# Nanobody edits against a Flavobacteriaceae response regulator receiver domain

The target is a response regulator receiver domain-containing protein from Flavobacteriaceae.

Target sequence: MLKSICIVDDSSIFLFTAEKMISFLNLAEEVITFKNGEEALTYFKNLKNNEQQFPDLTLLDINMPKMNGWEFLEALKELSIKALNIYIVSSSVDPTDIEKSNMYDVLNGYLYKPLSPEILREVIENCN

Starting nanobody, numbered sequentially along the chain: QVQLVESGGGLVQSGDSLRLSCTASGRTSLLILMGWYRQAPGKRRELVADILVNGELYYADSVKGRFTISRDNTKDTVYLQMNSLKPEDTAVYYCNALLHLVKNLYWGKGTQVTVSS

In silico complex, binder last:
């Protein structure tokens, strides 16, 4: 069981569904959600500035308003913020995005929607 | 991680057929897709065909109607049936795979296909 999972996705349906699945399966004590990268970045900056613990797992959508997932990863890199585990969650399979992801050491990998309970458990096991 | 092993390459005449196969082993529960790329001498590696575990297919325009990708119902093996081969199809053919949880493609070592005129 993780202490905290952060989900950054502009889909209210995805946020609601993912939060309910995590709760029902007892996968984390806390789920923290943001609808765009800008709000998420503000949160991560706050944690860094206050020397507080980062989320154990962050699920990050690419296509979001205000600040997309790539811009969020770039901002973390520029600020030297080292999150423990960040995975992009994509609704489409595009191998060219894999090449782009190698530019970001902070990024741990990819997940592809829809997320099953089995895949979510696998991702959580990777966090330990 | 997965390991990919290709087979079925060889030397054939223009107009002939070949069937390539690729078997994945290892952490195959994370597979999203398997597919085929090819690289001719002096050229960039190009996507030929892929198949998602849900059955969705993609073909490059240059092979549509001649090549067919399929997946074994027992899973973890994909085939590329190559019909009406042309000298332009001469290349090393690489199996590839995409998995959850990683940020890289997995590649086989490749199998040579040579089509003589």
């Amino acid at each position: 069981m993780l202490k905290s999972i952060c989900i950054v996705d502009d889909s209210s349906i995805f946020l609601f569904t993912a939060e309910k699945m995590i709760s029902f399966l007892n996968l984390a004590e806390e789920v923290i959600t943001f609808k765009n990268g800008e709000e998420a970045l503000t949160y991560f900056k706050n944690l860094k500035n206050n020397e507080q613990q980062f989320p154990d797992l962050t699920l990050l959508d690419i296509n979001m308003p205000k600040m997309n997932g790539w811009e969020f990863l770039e901002a973390l890199k520029e600020l030297s913020i080292k999150a423990l585990n960040i995975y992009i969650v994509s609704s489409s399979v595009d191998p060219t995005d894999i090449e782009k992801s190698n530019m970001y050491d902070v990024l741990n990998g990819y997940l592809y929607k829809p997320l099953s309970p089995e895949i979510l458990r696998e991702v959580i096991e990777n966090c330990n | 991680q997965v390991q990919l092993v290709e087979s079925g390459g060889g030397l054939v005449q223009s107009g002939d057929s070949l069937r390539l196969s690729c078997t994945a082993s290892g952490r195959t529960s994370l597979l999203i897709l398997m597919g085929w790329y090819r690289q001719a001498p002096g050229k960039r590696r190009e996507l030929v065909a892929d198949i998602l575990v849900n059955g969705e297919l993609y073909y490059a325009d240059s092979v549509k109607g001649r090549f067919t990708i399929s997946r074994d119902n027992t899973k973890d093996t994909v085939y590329l049936q190559m019909n009406s081969l042309k000298p332009e199809d001469t290349a090393v053919y690489y199996c590839n795979a995409l998995l959850h949880l990683v940020k890289n493609l997995y590649w086989g070592k490749g199998t040579q296909v040579t089509v003589s005129s």

All structures and effects reported here come from computation, not from experiment.

## Step 1: L30I + L98F

Predicted binding after L30I + L98F deteriorates. In the starting design, binder L30 in CDR1 rests against target E122, and L98 in CDR3 against target I98 and Y112. The variant cannot be placed reliably, so its contacts are unknown. Both edits keep hydrophobic character but alter shape, which may matter more here.

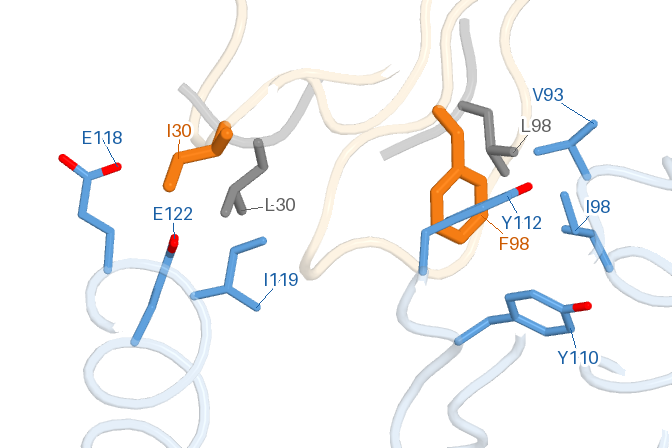
L98F and L30I near target I98, Y112 and E122, with old side chains in gray, new ones in orange and target residues in blue. In every panel, a dashed line is a polar contact in that particular model; some don't hold up in repeat predictions, and the text doesn't count them.

## Step 2: L30S + L105D

Here L30S + L105D lowers predicted binding, and no dependable complex emerges. Serine shortens the side chain that meets target E122. Aspartate puts a charge where CDR3 residue L105 grazes target P95 and I98, a nonpolar surface unlikely to welcome it. The starting design stays.

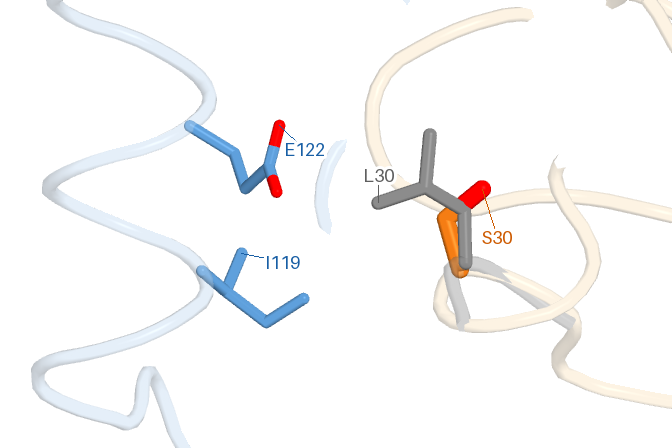
L30S near target I119 and E122, with the variant laid onto the earlier design's pose.

## Step 3: L57I + H100Q

Comparing L57I + H100Q with the working design gives the variant a large predicted advantage. Binder position 57 in CDR2 has no stable target contact before or after. In CDR3, Q100 keeps the histidine's contacts with target L111 and Y112 and its hydrogen bond to the Y112 backbone, but leaves I119.

Elsewhere, binder L47 and D50 now meet target P95, and V53 meets Y112. Binder L30, L33 and L101 lose contact with target E122, V93 and Y87, respectively. The more flexible glutamine may let the nanobody settle differently, although neither edit is tested alone. Both are carried forward.

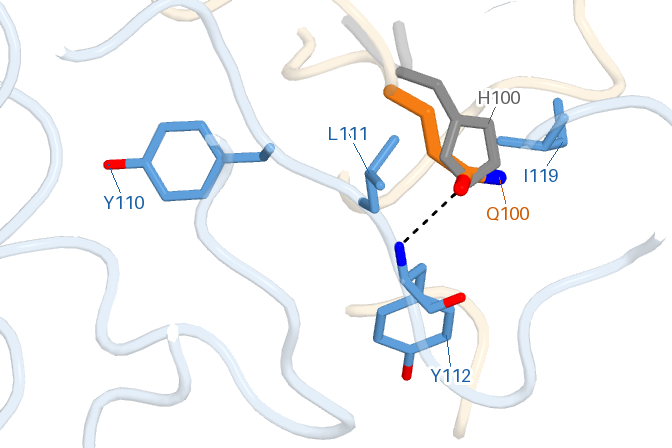
H100Q beside target Y110, L111, Y112 and I119.

## Step 4: L52F + E56K

Modelled binding after L52F + E56K deteriorates sharply. In CDR2, the ring of F52 lies against target V93 and P95, whereas the leucine meets S92. Binder E56 hydrogen-bonds to target S92, but K56 only brushes it, and binder Q100 loses target L111. Lysine cannot replace the carboxylate as a hydrogen-bond acceptor, and the larger ring may shift the fit.

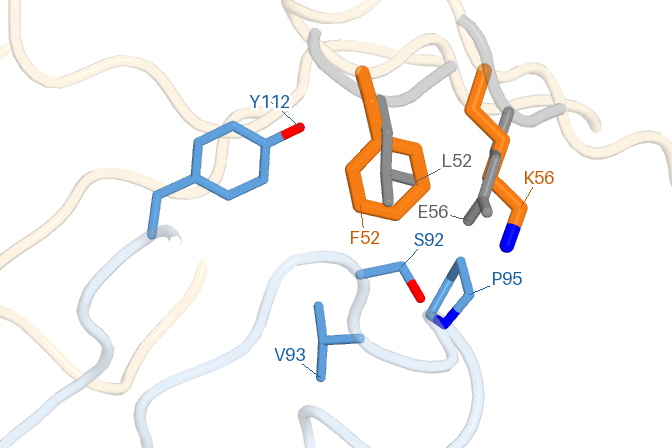
L52F and E56K beside target S92, V93 and P95.

## Step 5: L101F + V102R

Here L101F + V102R raises predicted binding. Both CDR3 positions keep their backbone hydrogen bonds with the strand residue Y110 of the target. Binder L101 lies against target E122, while F101 also reaches L111, I119 and V123. Binder I32 gains target Y110, and K103 loses a hydrogen bond to the target's S101 backbone.

The ring plausibly fills the largely hydrophobic space between strand and helix better. R102 shows no side-chain contact, though its contribution is not tested separately. Both edits join the working design.

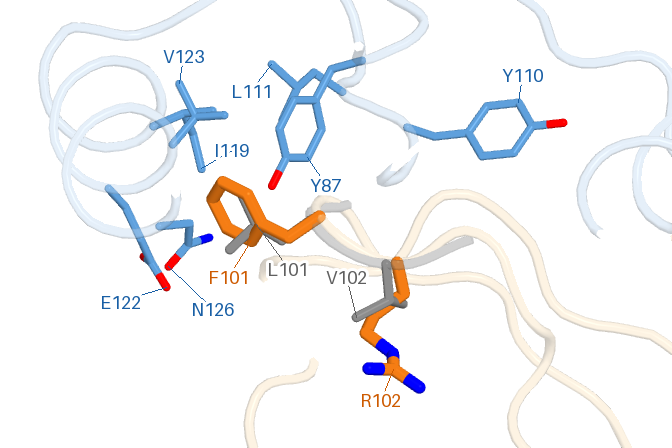
L101F and V102R beside target Y110, L111, I119, E122 and V123.

## Step 6: Y58I + L98F

When Y58I + L98F is set against the working design, the prediction strongly favors the working design. Binder Y58 in CDR2 covers target P95 and T96, and L98 now sits against target I98 and Y110. The variant has no trustworthy placement. Isoleucine lacks a flat face to lay against the proline, and phenylalanine may crowd the leucine's site.

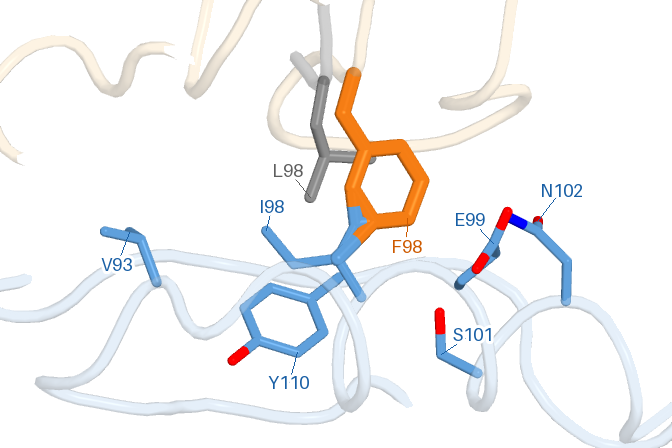
L98F among target V93, I98 and Y110.

## Step 7: I32F + L98I

Predicted binding after I32F + L98I falls steeply, leaving the binder's position uncertain. In the working design, CDR1 residue I32 contacts target Y110 and Y112, and L98 shares Y110. Adding a ring at one position and moving a branch at the other may spoil a close fit around these tyrosines.

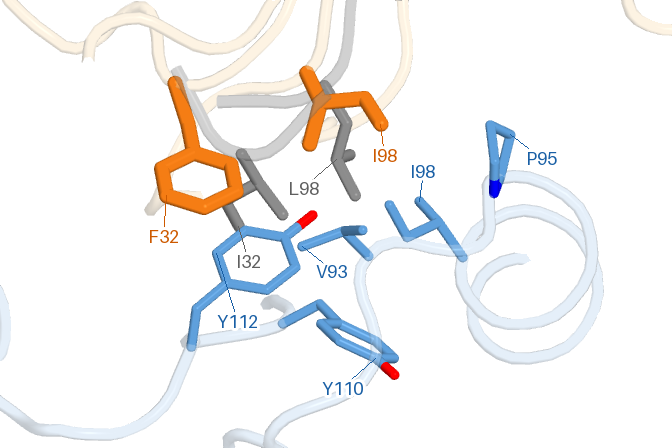
L98I and I32F near target I98, Y110 and Y112.

## Step 8: L33R + K103S

Here L33R + K103S greatly lowers expected binding, and the complex cannot be modelled with confidence. Binder K103 lies along target S101, L107, N108 and Y110 and hydrogen-bonds to the backbone of Y104 and L107. Serine is probably too short to do either job. Arginine also brings charge to position 33, where leucine lightly touches target P95 and I98.

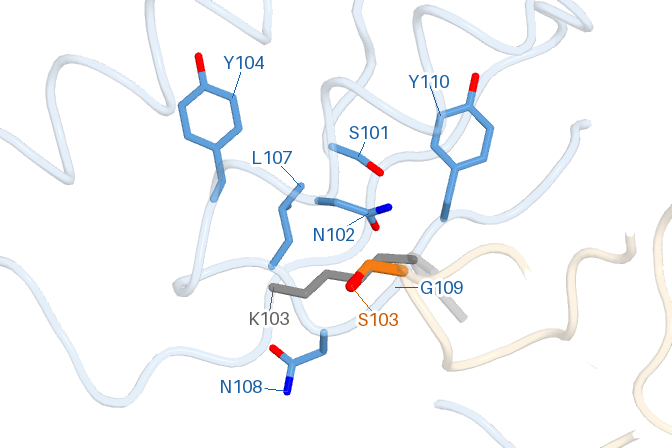
K103S near target S101, Y104, L107, N108 and Y110.

## Step 9: V53L + E56S

Between V53L + E56S and the working design, the predicted advantage goes to the working design. In CDR2, L53 contacts target Y112 just as valine does. S56 loses the glutamate's hydrogen bond to target S92 and finds no lasting partner. The shorter reach is the likelier cause, though the leucine may contribute.

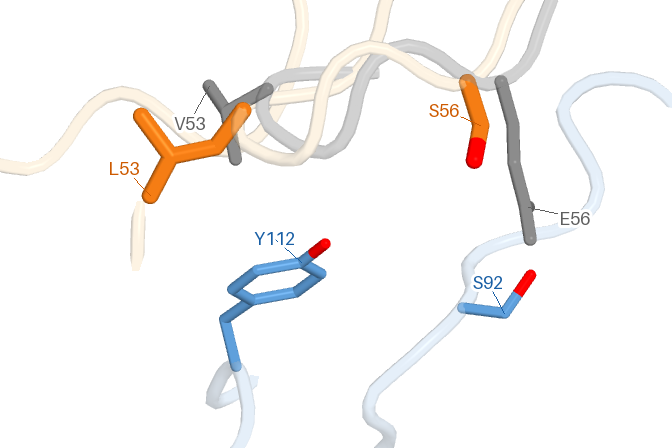
V53L and E56S beside target S92 and Y112.

## Step 10: R27Q + L98A

Computed binding after R27Q + L98A deteriorates greatly, with no reliable binding arrangement. Glutamine lacks the charge behind the salt bridge from binder R27 in CDR1 to target E122. Alanine removes most of the side chain that meets target I98 and Y110. Either loss could account for the result.

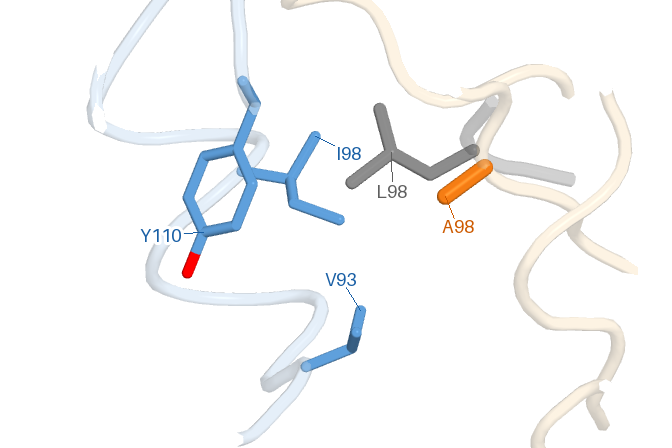
L98A near target V93, I98 and Y110.

## Step 11: I32T + L52I

Here I32T + L52I lowers predicted binding by a wide margin, and the variant's placement is unresolved. Threonine offers target Y110 and Y112 less nonpolar surface than binder I32 does. Isoleucine branches closer to the backbone than L52, which may disturb the fit against target S92 and V93.

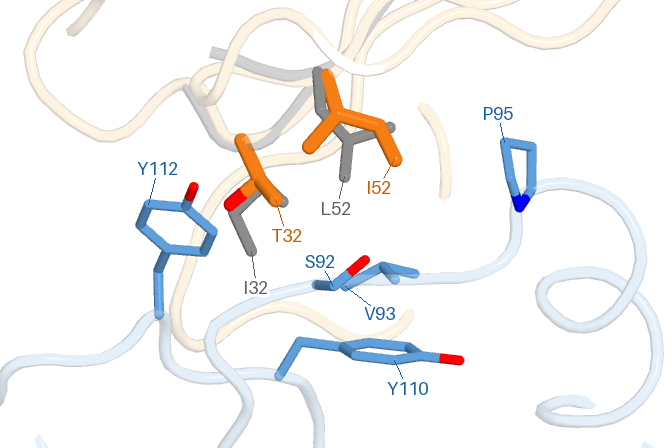
L52I and I32T near target S92, V93, Y110 and Y112, with the variant laid onto the earlier design's pose.

## Step 12: E56H + Q100N

E56H + Q100N against the working design gives the latter a large predicted lead. No credible complex is obtained. Histidine replaces the carboxylate that bonds to target S92. Asparagine keeps the amide of binder Q100 but is one carbon shorter, so it may fail to reach the target's Y112 backbone.

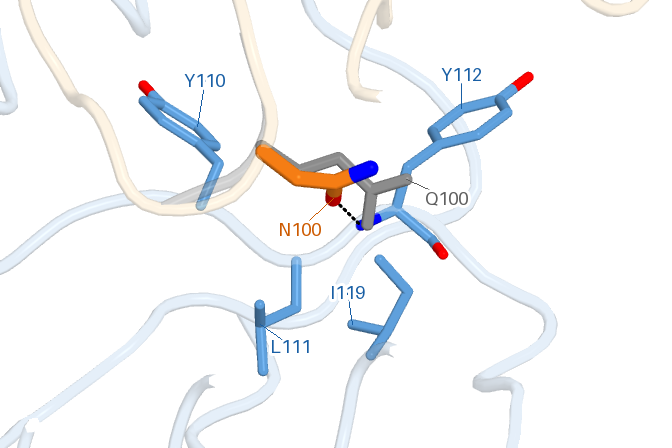
Q100N near target Y110, L111 and Y112.

## Step 13: I32S + F101L

Predicted binding after I32S + F101L drops markedly, and the docking is uncertain. The edits remove the binder ring that meets target L111, I119, E122 and V123, along with the nonpolar bulk against target Y110 and Y112. Earlier designs with L101 do form a modelled interface, which suggests that I32S bears part of the loss.

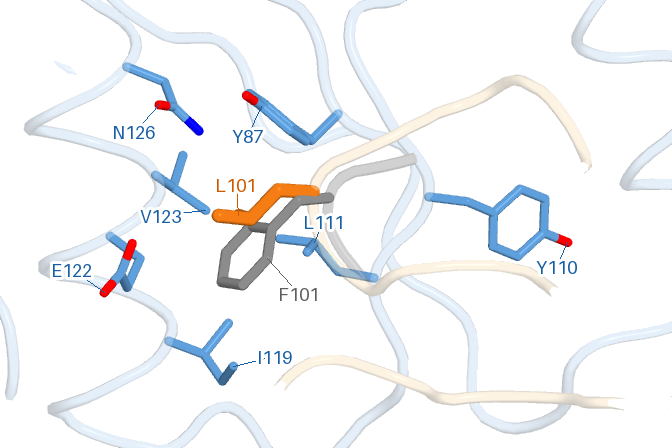
F101L near target L111, I119, E122 and V123.

## Step 14: Y58R + L98K

Here Y58R + L98K strongly lowers modelled binding and yields no convincing pose. Positive charges replace the binder ring on target P95 and T96 and the leucine on target I98 and Y110. Burying charges against these mostly nonpolar surfaces is likely to be costly.

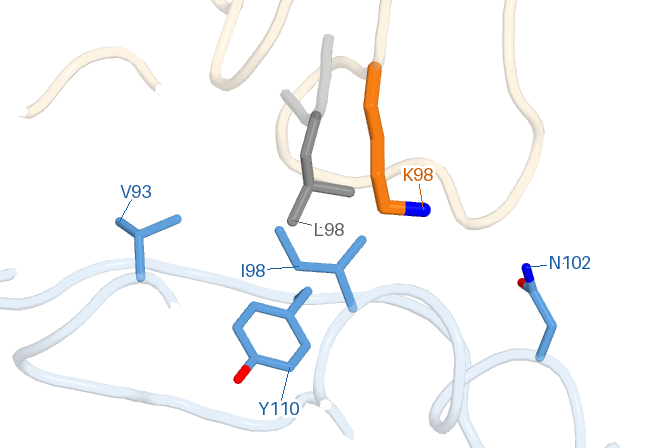
L98K near target V93, I98 and Y110.

## Step 15: V53L + Y58S

The comparison of V53L + Y58S with the working design favors the working design in predicted binding. Binder L53 again keeps target Y112, but S58 loses the tyrosine's contacts with target P95 and T96. A new hydrogen bond from binder N104 to target N102 apparently does not compensate. The missing ring is a plausible cause, although V53L is never tested alone.

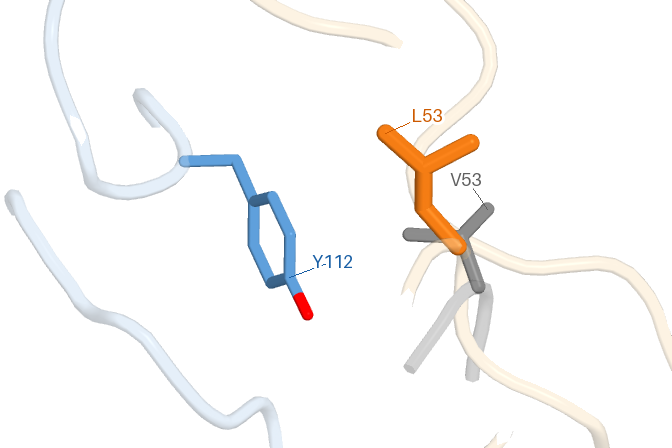
V53L beside target Y112.

## Final design

The best design is that of step 5, carrying L57I + H100Q + L101F + V102R. Its predicted binding is far better than that of the starting design, and its interface is modelled with confidence.

Final sequence: QVQLVESGGGLVQSGDSLRLSCTASGRTSLLILMGWYRQAPGKRRELVADILVNGEIYYADSVKGRFTISRDNTKDTVYLQMNSLKPEDTAVYYCNALLQFRKNLYWGKGTQVTVSS

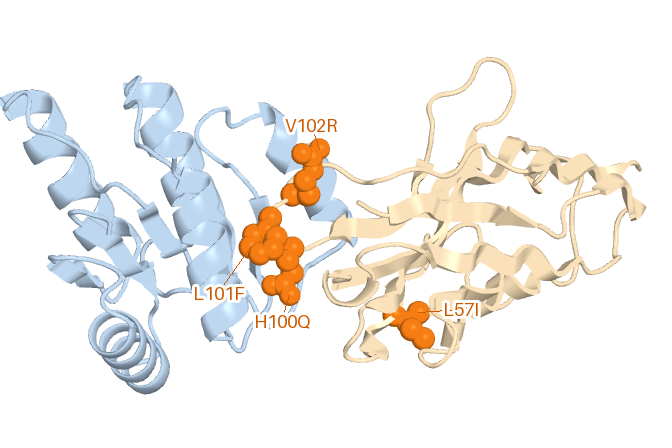
The whole final complex, with the target in pale blue, the binder in pale orange and side chains that differ from the start as orange spheres.

## What the target wants from a binder

The predictions favor a CDR3 that pairs with the backbone of target Y110 through binder positions 101 and 102. Around this pairing, they favor an aromatic ring at 101 against target L111, I119 and V123, glutamine at 100 to reach the Y112 backbone, and a long hydrogen-bond donor such as lysine at 103 for the Y104 and L107 backbone.

The nonpolar contacts appear to depend on shape: binder I32 on target Y110 and Y112, L98 on I98 and Y110, L52 on S92 and V93, V53 on Y112, and Y58 on P95 and T96. The polar contacts to preserve run from binder R27 to target E122, from E56 to S92, and from N54 to Y112 and the S91 backbone.

The predictions disfavor adding charge against nonpolar patches, shortening side chains that make hydrogen bonds, and reshaping binder residues 32, 52 and 98, even with other hydrophobic residues. Every step pairs two edits, so the preference at any single position remains an inference.